# Designing an antibody against 7,8-dihydroneopterin aldolase

This site on 7,8-dihydroneopterin aldolase poses a problem of mixed chemistry: lysines lie beside acidic residues, with hydrophobic side chains nearby. An antibody Fv must cover the greasy patches while accommodating both kinds of charge.

Target sequence: MKQKIFIENFKTFASIGVYEHEKKDKQEIIINLEIILKKNKNLILDKLNNVSDYGQFRKIILNVIDFTHYNLLETLCDEIVKKIIKIDSVKKVKIKITKPKAFKDCEVSVQFSNN

Starting antibody: VH: QVQLVQSGAEVKKPGSSVKVSCKASGGSLIYHIVGWVRQAPGQGLEWVGSVYPLAETANYARKFQGRVTITADKSSNIAYMELTSLRFEDTAVYYCARSLLYRNSYGRLRLSDALAVWGQGTTVTVSS VL: QSALTQPPSASGSPGQSVTISCTGTYNDPGLFDFLSWYQQHAGKVPKLMIFELDRRPSGVPDRFSGSKSGNTASLTVSGLQAEDEADYYCSSYLRKLRRYVFGGGTKLTVL

Modelled complex:
Amino acid sequence: MKQKIFIENFKTFASIGVYEHEKKDKQEIIINLEIILKKNKNLILDKLNNVSDYGQFRKIILNVIDFTHYNLLETLCDEIVKKIIKIDSVKKVKIKITKPKAFKDCEVSVQFSNN
Amino acid sequence: QVQLVQSGAEVKKPGSSVKVSCKASGGSLIYHIVGWVRQAPGQGLEWVGSVYPLAETANYARKFQGRVTITADKSSNIAYMELTSLRFEDTAVYYCARSLLYRNSYGRLRLSDALAVWGQGTTVTVSS
Amino acid sequence: QSALTQPPSASGSPGQSVTISCTGTYNDPGLFDFLSWYQQHAGKVPKLMIFELDRRPSGVPDRFSGSKSGNTASLTVSGLQAEDEADYYCSSYLRKLRRYVFGGGTKLTVL
């Protein structure tokens, strides 16, 4: 049985982009994260650990975003995936990061998964 | 249009604590750095610390480390600064300030870490 | 001592230009990346005049300008007016440390 955790429509501001006007100021991004867990050995334990697991992923995202400026969305995706996949309970990670204001008429997104 | 309204003046004895509130209206604090800056009578501006409400992280100037706690309540849009073990030299006006949100020449929304919106200040007097 | 040093005072006559300096105590390459200038009239709250070294917020007159040379940032007030008489502070945000630093302030007097 595959257990999935979703963090959806997580809005934040990040220092990201290659253009000079993007190098210092932060801009809005939207993060969608899907995590597939390894076999659940503790399903019978309705515990605070599950709440801690969700908060852990959110905290990792914010720490990676806040660490440095990223030129490419691909790099930010990769750094987040690298940190999350190191968690022992995590089997697979898919992340999508969107610049919702990249153009007046469309959004731009990058998606990464581990394989 | 964004306003920061701080709690009222306080007179405290040495060794006591003070907690100052900073409520935002017309805009959110959640994505911003909220800084606390004080000014003693006749002196310059001094950074006390700041909070990033979204990440629930705070940073403090070294001289206040261990005596100050800065928090934010995301749902109420209020930031707080608590300073303990008050001394006479803590007498100052304490300001909260929110980081700058602006639209650039392309109409795109940007967030800078410069402190743009300032509260009216809270006078804290430490007196026996 | 602050990482940013300002002269305690500066003065000029109406219509002149005045420059206020803000010098790093150490040669720190990132010190001026997020440098701001604040104006504070007596008894008033500080107002952001310049951010990110040389950018003006909306509503700040273009006679206020920021620059740097080497380890010194400068605020220049051209076409000096009586209402420019105030205290001026430089401030840096050290993003990696998540800390603000303020200079000691400069009292600008308009003669």

All structures and binding changes here are computed predictions, not experimental observations. Numbering is sequential along each chain. Antibody residues are marked VH or VL, and all others belong to the target. Each trial is compared with the parent sequence, the best design so far.

## Trial 1

What happens with VH p.Tyr102Phe / VL p.Phe34Val?

Result: Predicted affinity increases, and both changes enter the parent sequence. In CDR-H3, VH Phe102 still rests against Asp25 but lacks the hydroxyl that bonded to it. VH Arg110 gains a salt bridge to Asp25 and hydrogen bonds to the target backbone, which may outweigh CDR-L1's loosened hold on Lys24.

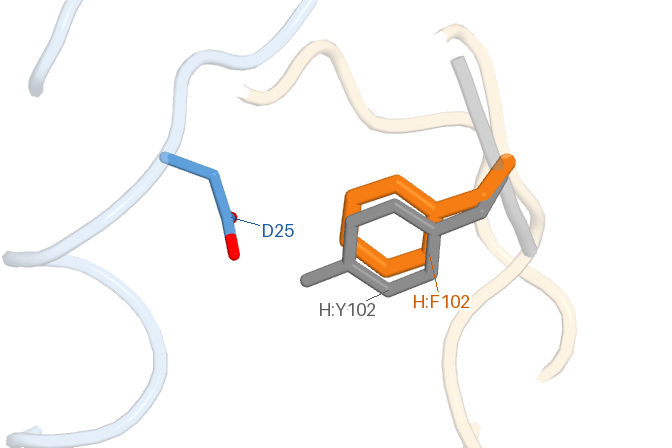
VH p.Tyr102Phe beside Asp25, with the old side chain gray, the new one orange and the target blue. Here and below, any dashes link polar atoms that lie close in one sampled model; the description keeps to bonds found in a majority of the models.

## Trial 2

How does VH p.Tyr31Asp / VH p.Tyr106Ser / VL p.Arg98Leu fare?

Result: Computed binding goes down sharply. In the parent, VH Tyr31 covers Lys11, Thr12 and Phe13, VH Tyr106 meets His21, and VL Arg98 grazes Asp66 and Phe67. Losing two rings may cost packing, but the variant has no reliable structure to confirm it.

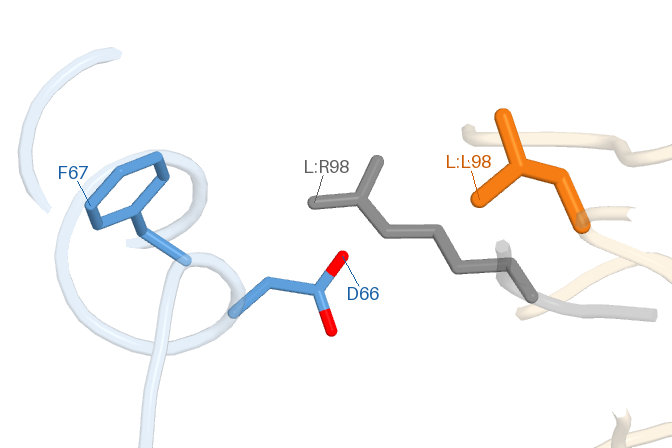
VL p.Arg98Leu overlaid on the parent's pose, near Asp66 and Phe67.

## Trial 3

What follows from VH p.Leu54Phe / VH p.Phe102Leu?

Result: The pair comes out far behind in the prediction. VH Leu54, in CDR-H2, fits against Phe10, Thr12 and Leu62, where a rigid ring might sit poorly. VH Leu102 might also cover Asp25 less well, though the new complex is too uncertain to tell.

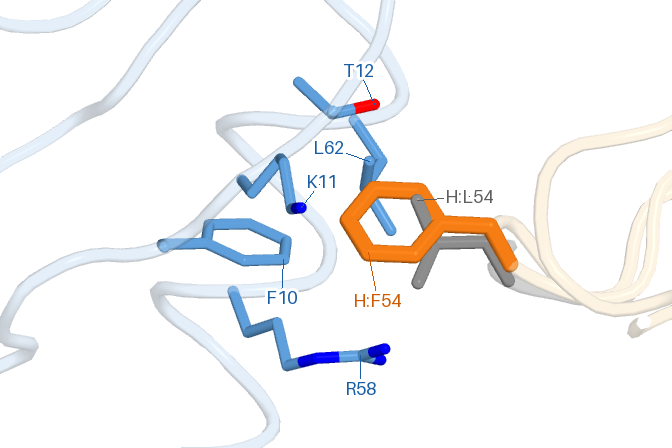
VH p.Leu54Phe overlaid on the parent's pose, near Phe10, Thr12, Arg58 and Leu62.

## Trial 4

What does VH p.Arg110His / VL p.Glu52Gln / VL p.Arg95Glu do?

Result: It is predicted to be strongly deleterious, with no dependable binding mode. Neutralizing VL Glu52 could ease repulsion from Asp25, but histidine is unlikely to replace the salt bridge from VH Arg110 to that same aspartate.

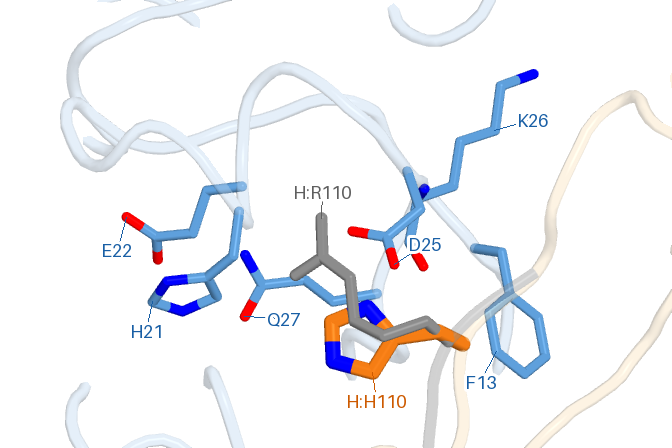
VH p.Arg110His with Glu22, Asp25 and Gln27.

## Trial 5

Does VH p.Arg108Asp / VL p.Asp33Tyr shift the balance?

Result: The pair is predicted to be neutral and is not kept. VH Arg108 bonds to the backbone of Lys101 and Ala102, whereas aspartate only brushes Lys101, suggesting those bonds are expendable. VL Tyr33 makes only glancing contact with Lys23 and Lys24.

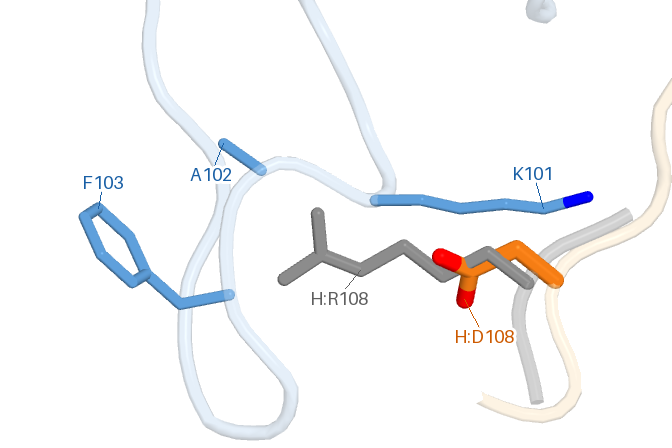
VH p.Arg108Asp with Lys101, Ala102 and Phe103.

## Trial 6

How do the larger side chains of VH p.Leu101Phe / VH p.Phe102Trp perform?

Result: Computed binding stays about level, so the parent sequence stands. VH Phe101 lies on Phe13 as leucine does, and VH Trp102 adds a hydrogen bond to Asp25. Elsewhere, packing is gained at Asp66 and lost at His21, perhaps an even trade.

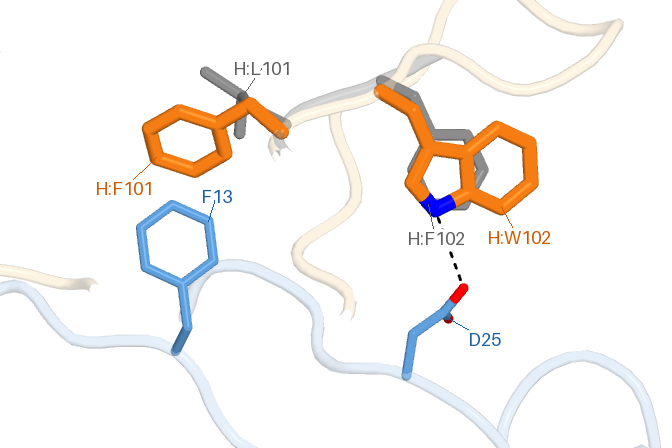
VH p.Leu101Phe / VH p.Phe102Trp with Phe13 and Asp25.

## Trial 7

What about VH p.Arg108Asn / VH p.Leu109Gln / VL p.Arg95Tyr?

Result: Predicted affinity decreases greatly, and the antibody cannot be placed with confidence. In the parent, VH Arg108 bonds to the target backbone, while VH Leu109 and VL Arg95 hardly reach the surface. These contacts do not explain so large a loss.

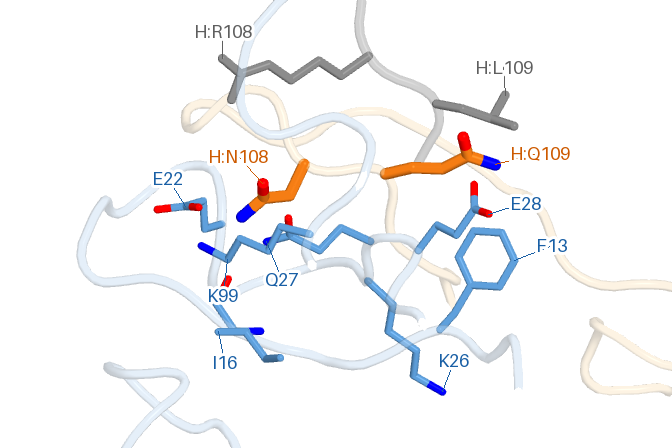
VH p.Arg108Asn / VH p.Leu109Gln overlaid on the parent's pose, near Phe13, Lys26 and Gln27.

## Trial 8

Where does VH p.Tyr31Ala / VH p.Leu54Val lead?

Result: It is predicted to be very harmful. VH Ala31 gives up tyrosine's packing on Lys11, Thr12 and Phe13. VH Val54 keeps Leu62 but loses Phe10, Thr12 and a backbone hydrogen bond to Arg58. New contacts with Asp66 and Lys59 apparently cannot compensate for the uncovered strand.

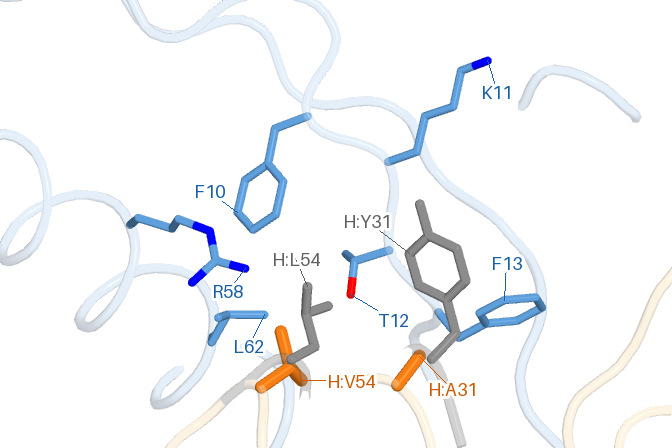
VH p.Tyr31Ala / VH p.Leu54Val with Phe10 through Phe13, Arg58 and Leu62.

## Trial 9

What is the effect of VH p.Leu54Arg / VH p.Leu101Phe / VL p.Asp33Tyr?

Result: This variant comes out ahead in the prediction and becomes the parent sequence. Despite nearby Arg58, VH Arg54 retains packing on Phe10 and Leu62 and bonds to the Lys11 backbone, as suits a long chain with a polar tip. VH Phe101 stays on Phe13. VL Tyr33 bonds to Glu20 and lies against Glu20, Lys23 and Lys24, where aspartate only skims Lys24. The latter two changes also appear in neutral trials, so the gain may depend on the arginine or on the combination.

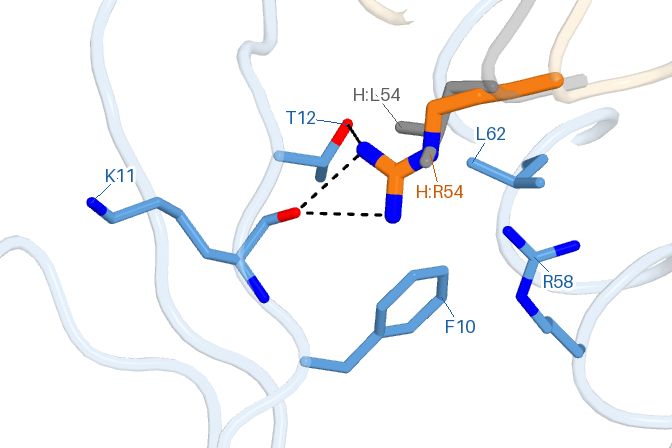
VH p.Leu54Arg with Phe10, Lys11, Arg58 and Leu62.

## Trial 10

How does VH p.Phe102Trp / VH p.Tyr106Asp compare?

Result: It is predicted to be harmless but no better, and is not adopted. Tryptophan again bonds to Asp25 without evident reward. VH Tyr106 has no stable contact to lose, and its replacement scarcely reaches Lys104.

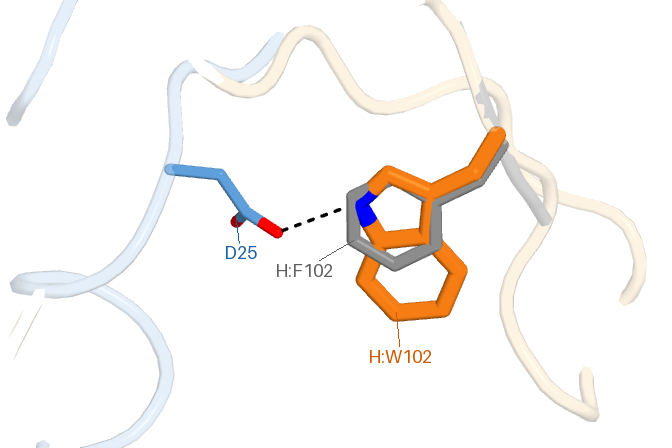
VH p.Phe102Trp beside Asp25.

## Trial 11

What comes of VH p.Asp113Asn / VL p.Tyr33Asp?

Result: Computed binding goes down steeply, leaving no trustworthy complex. VH Asn113 lacks the charge for the parent's salt bridge to Lys26, while VL Asp33 replaces the ring beside Glu20 with a like charge. Either could contribute.

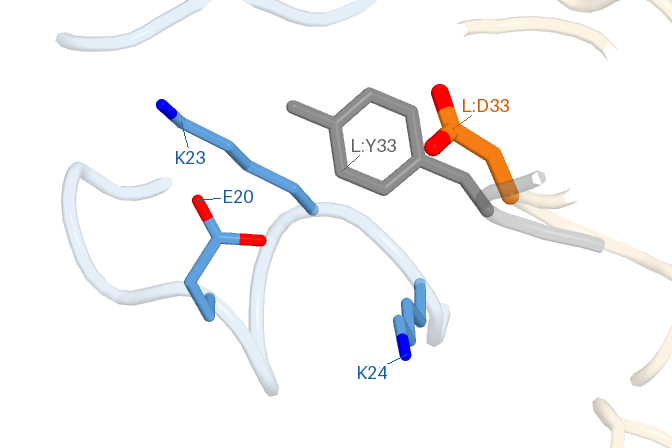
VL p.Tyr33Asp with Glu20, Lys23 and Lys24.

## Trial 12

Does VH p.Phe102Trp / VL p.Arg55Lys make a difference?

Result: Predicted affinity decreases. Tryptophan bonds to Asp25 as before. VL Arg55 has no lasting contact, but its replacement puts positive charge near Lys24, and VL Tyr33 loses its Glu20 bond and lysine packing. Since the tryptophan appears in neutral trials, VL Lys55 is the likelier cause, though it is not tested alone.

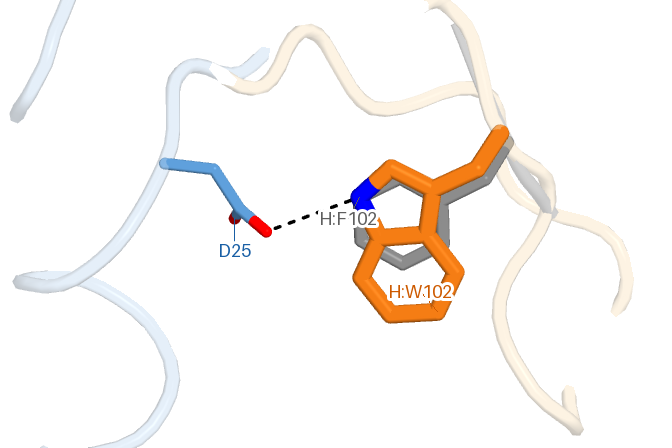
VH p.Phe102Trp with Asp25.

## Trial 13

How does the site respond to VH p.Leu111Phe / VL p.Arg98Gln?

Result: The pair is predicted to be highly deleterious. VH Leu111 nestles against Phe13 and Lys26 and pairs with the Lys26 backbone, while VL Arg98 leans on Phe67. A bulkier ring might disturb that pairing, but the variant's placement is unresolved.

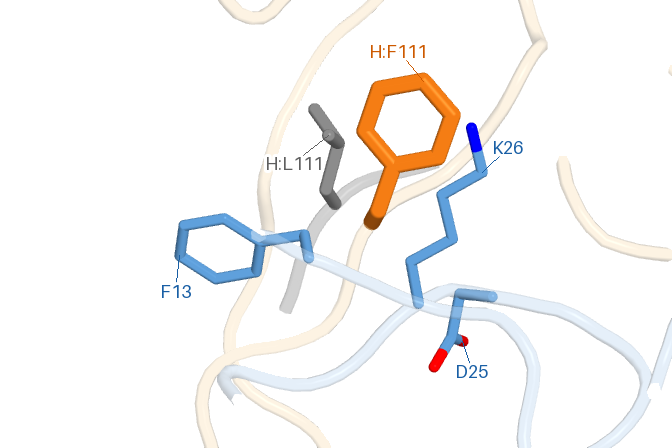
VH p.Leu111Phe overlaid on the parent's pose, near Phe13, Asp25 and Lys26.

## Trial 14

What happens with VH p.Leu111His / VL p.Glu52Asp / VL p.Arg95Tyr?

Result: The variant comes out far behind in the prediction, without a credible docked structure. Histidine makes VH position 111 more polar, and the shorter VL Asp52 may lose packing on Lys24 and Asp25. Tyrosine may also forfeit VL Arg95's bond to Ser15 and contact with His69.

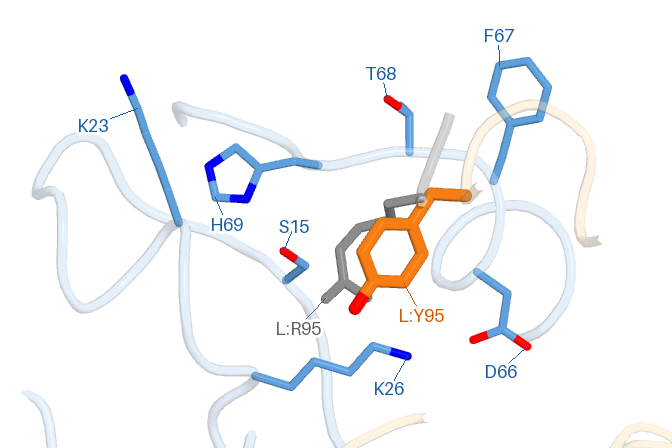
VL p.Arg95Tyr with Ser15, Lys26 and His69.

## Trial 15

What does VH p.Arg110Gly / VH p.Asp113Ile / VL p.Arg98Gln bring?

Result: Predicted affinity decreases drastically. The changes remove the salt-bridge partners of both Asp25 and Lys26 and alter the residue on Phe67. Lost charge pairing is a plausible cause, although no reliable complex emerges.

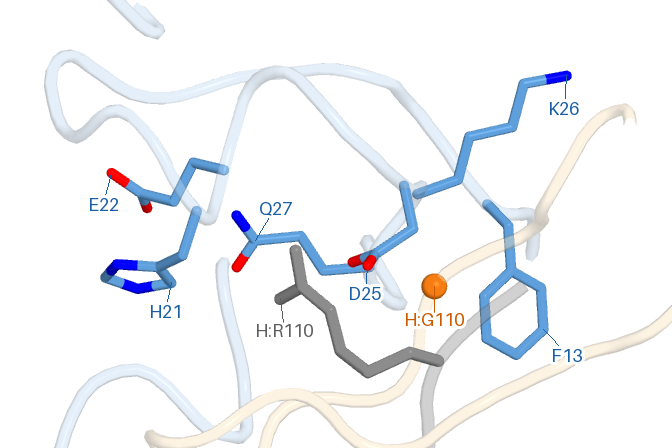
VH p.Arg110Gly overlaid on the parent's pose, near Asp25, Lys26 and Gln27.

## Trial 16

How does VH p.Ile30Ser / VH p.Arg108Asp fare?

Result: Computed binding goes up, and both changes are kept. VH Asp108 loses arginine's bond to the Lys101 backbone but still packs there, where negative charge may suit better. VH position 30 makes no stable contact before or after. Elsewhere, VH Ala55 and VH Thr57 engage Asn63 and VH Leu109 reaches Phe13, while VH Arg54 loses its Lys11 bond. Neither change can be credited alone.

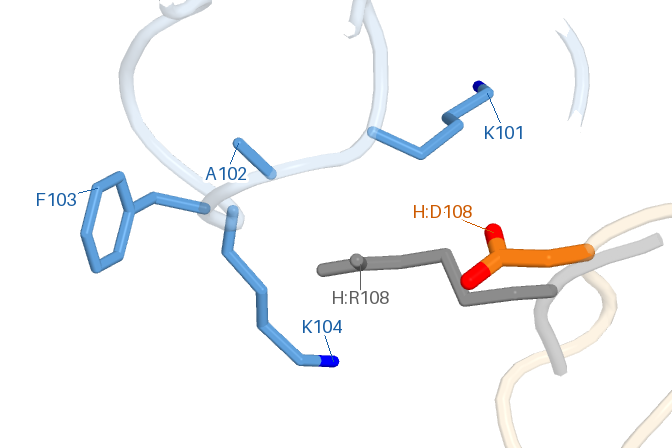
VH p.Arg108Asp with Lys101 through Lys104.

## What the predictions favor

The best design combines the changes of trials 1, 9 and 16 and comes out far ahead of the start in the prediction, with a confidently modelled interface.

Final antibody: VH: QVQLVQSGAEVKKPGSSVKVSCKASGGSLSYHIVGWVRQAPGQGLEWVGSVYPRAETANYARKFQGRVTITADKSSNIAYMELTSLRFEDTAVYYCARSLFFRNSYGDLRLSDALAVWGQGTTVTVSS VL: QSALTQPPSASGSPGQSVTISCTGTYNDPGLFYVLSWYQQHAGKVPKLMIFELDRRPSGVPDRFSGSKSGNTASLTVSGLQAEDEADYYCSSYLRKLRRYVFGGGTKLTVL

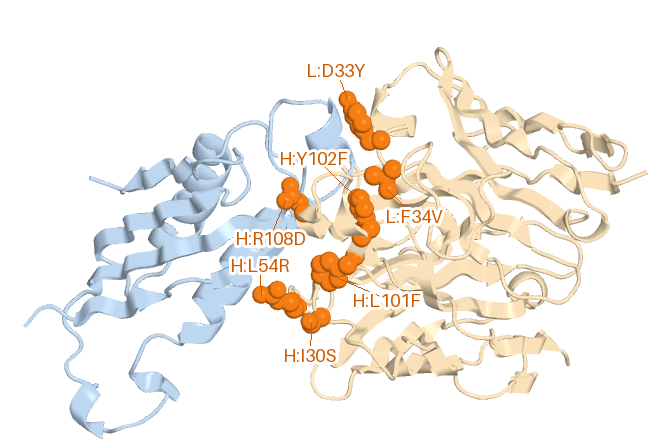
The final complex, with the target pale blue, the antibody pale orange and side chains that differ from the start as orange spheres.

The predictions favor a CDR-H3 that matches adjacent target charges, with VH Arg110 on Asp25 and VH Asp113 on Lys26, while the aliphatic VH Leu111 packs on Phe13 and Lys26. Around this core they favor rings: VH Tyr31 and VH Phe101 on Phe13, VH Phe102 on Asp25, and VL Tyr33 along Glu20, Lys23 and Lys24. Long, flexible arginines suit VH position 54, between Phe10 and Leu62, and VL positions 95 and 98, by Ser15 and Phe67. VH positions 106 and 108 can accept aspartate.

Because the changes come in groups, advice on single positions is inference. The predictions argue against removing the central salt bridges, shrinking VH positions 31 and 54 together, putting a ring at VH position 111, or bringing positive charge close to Lys24.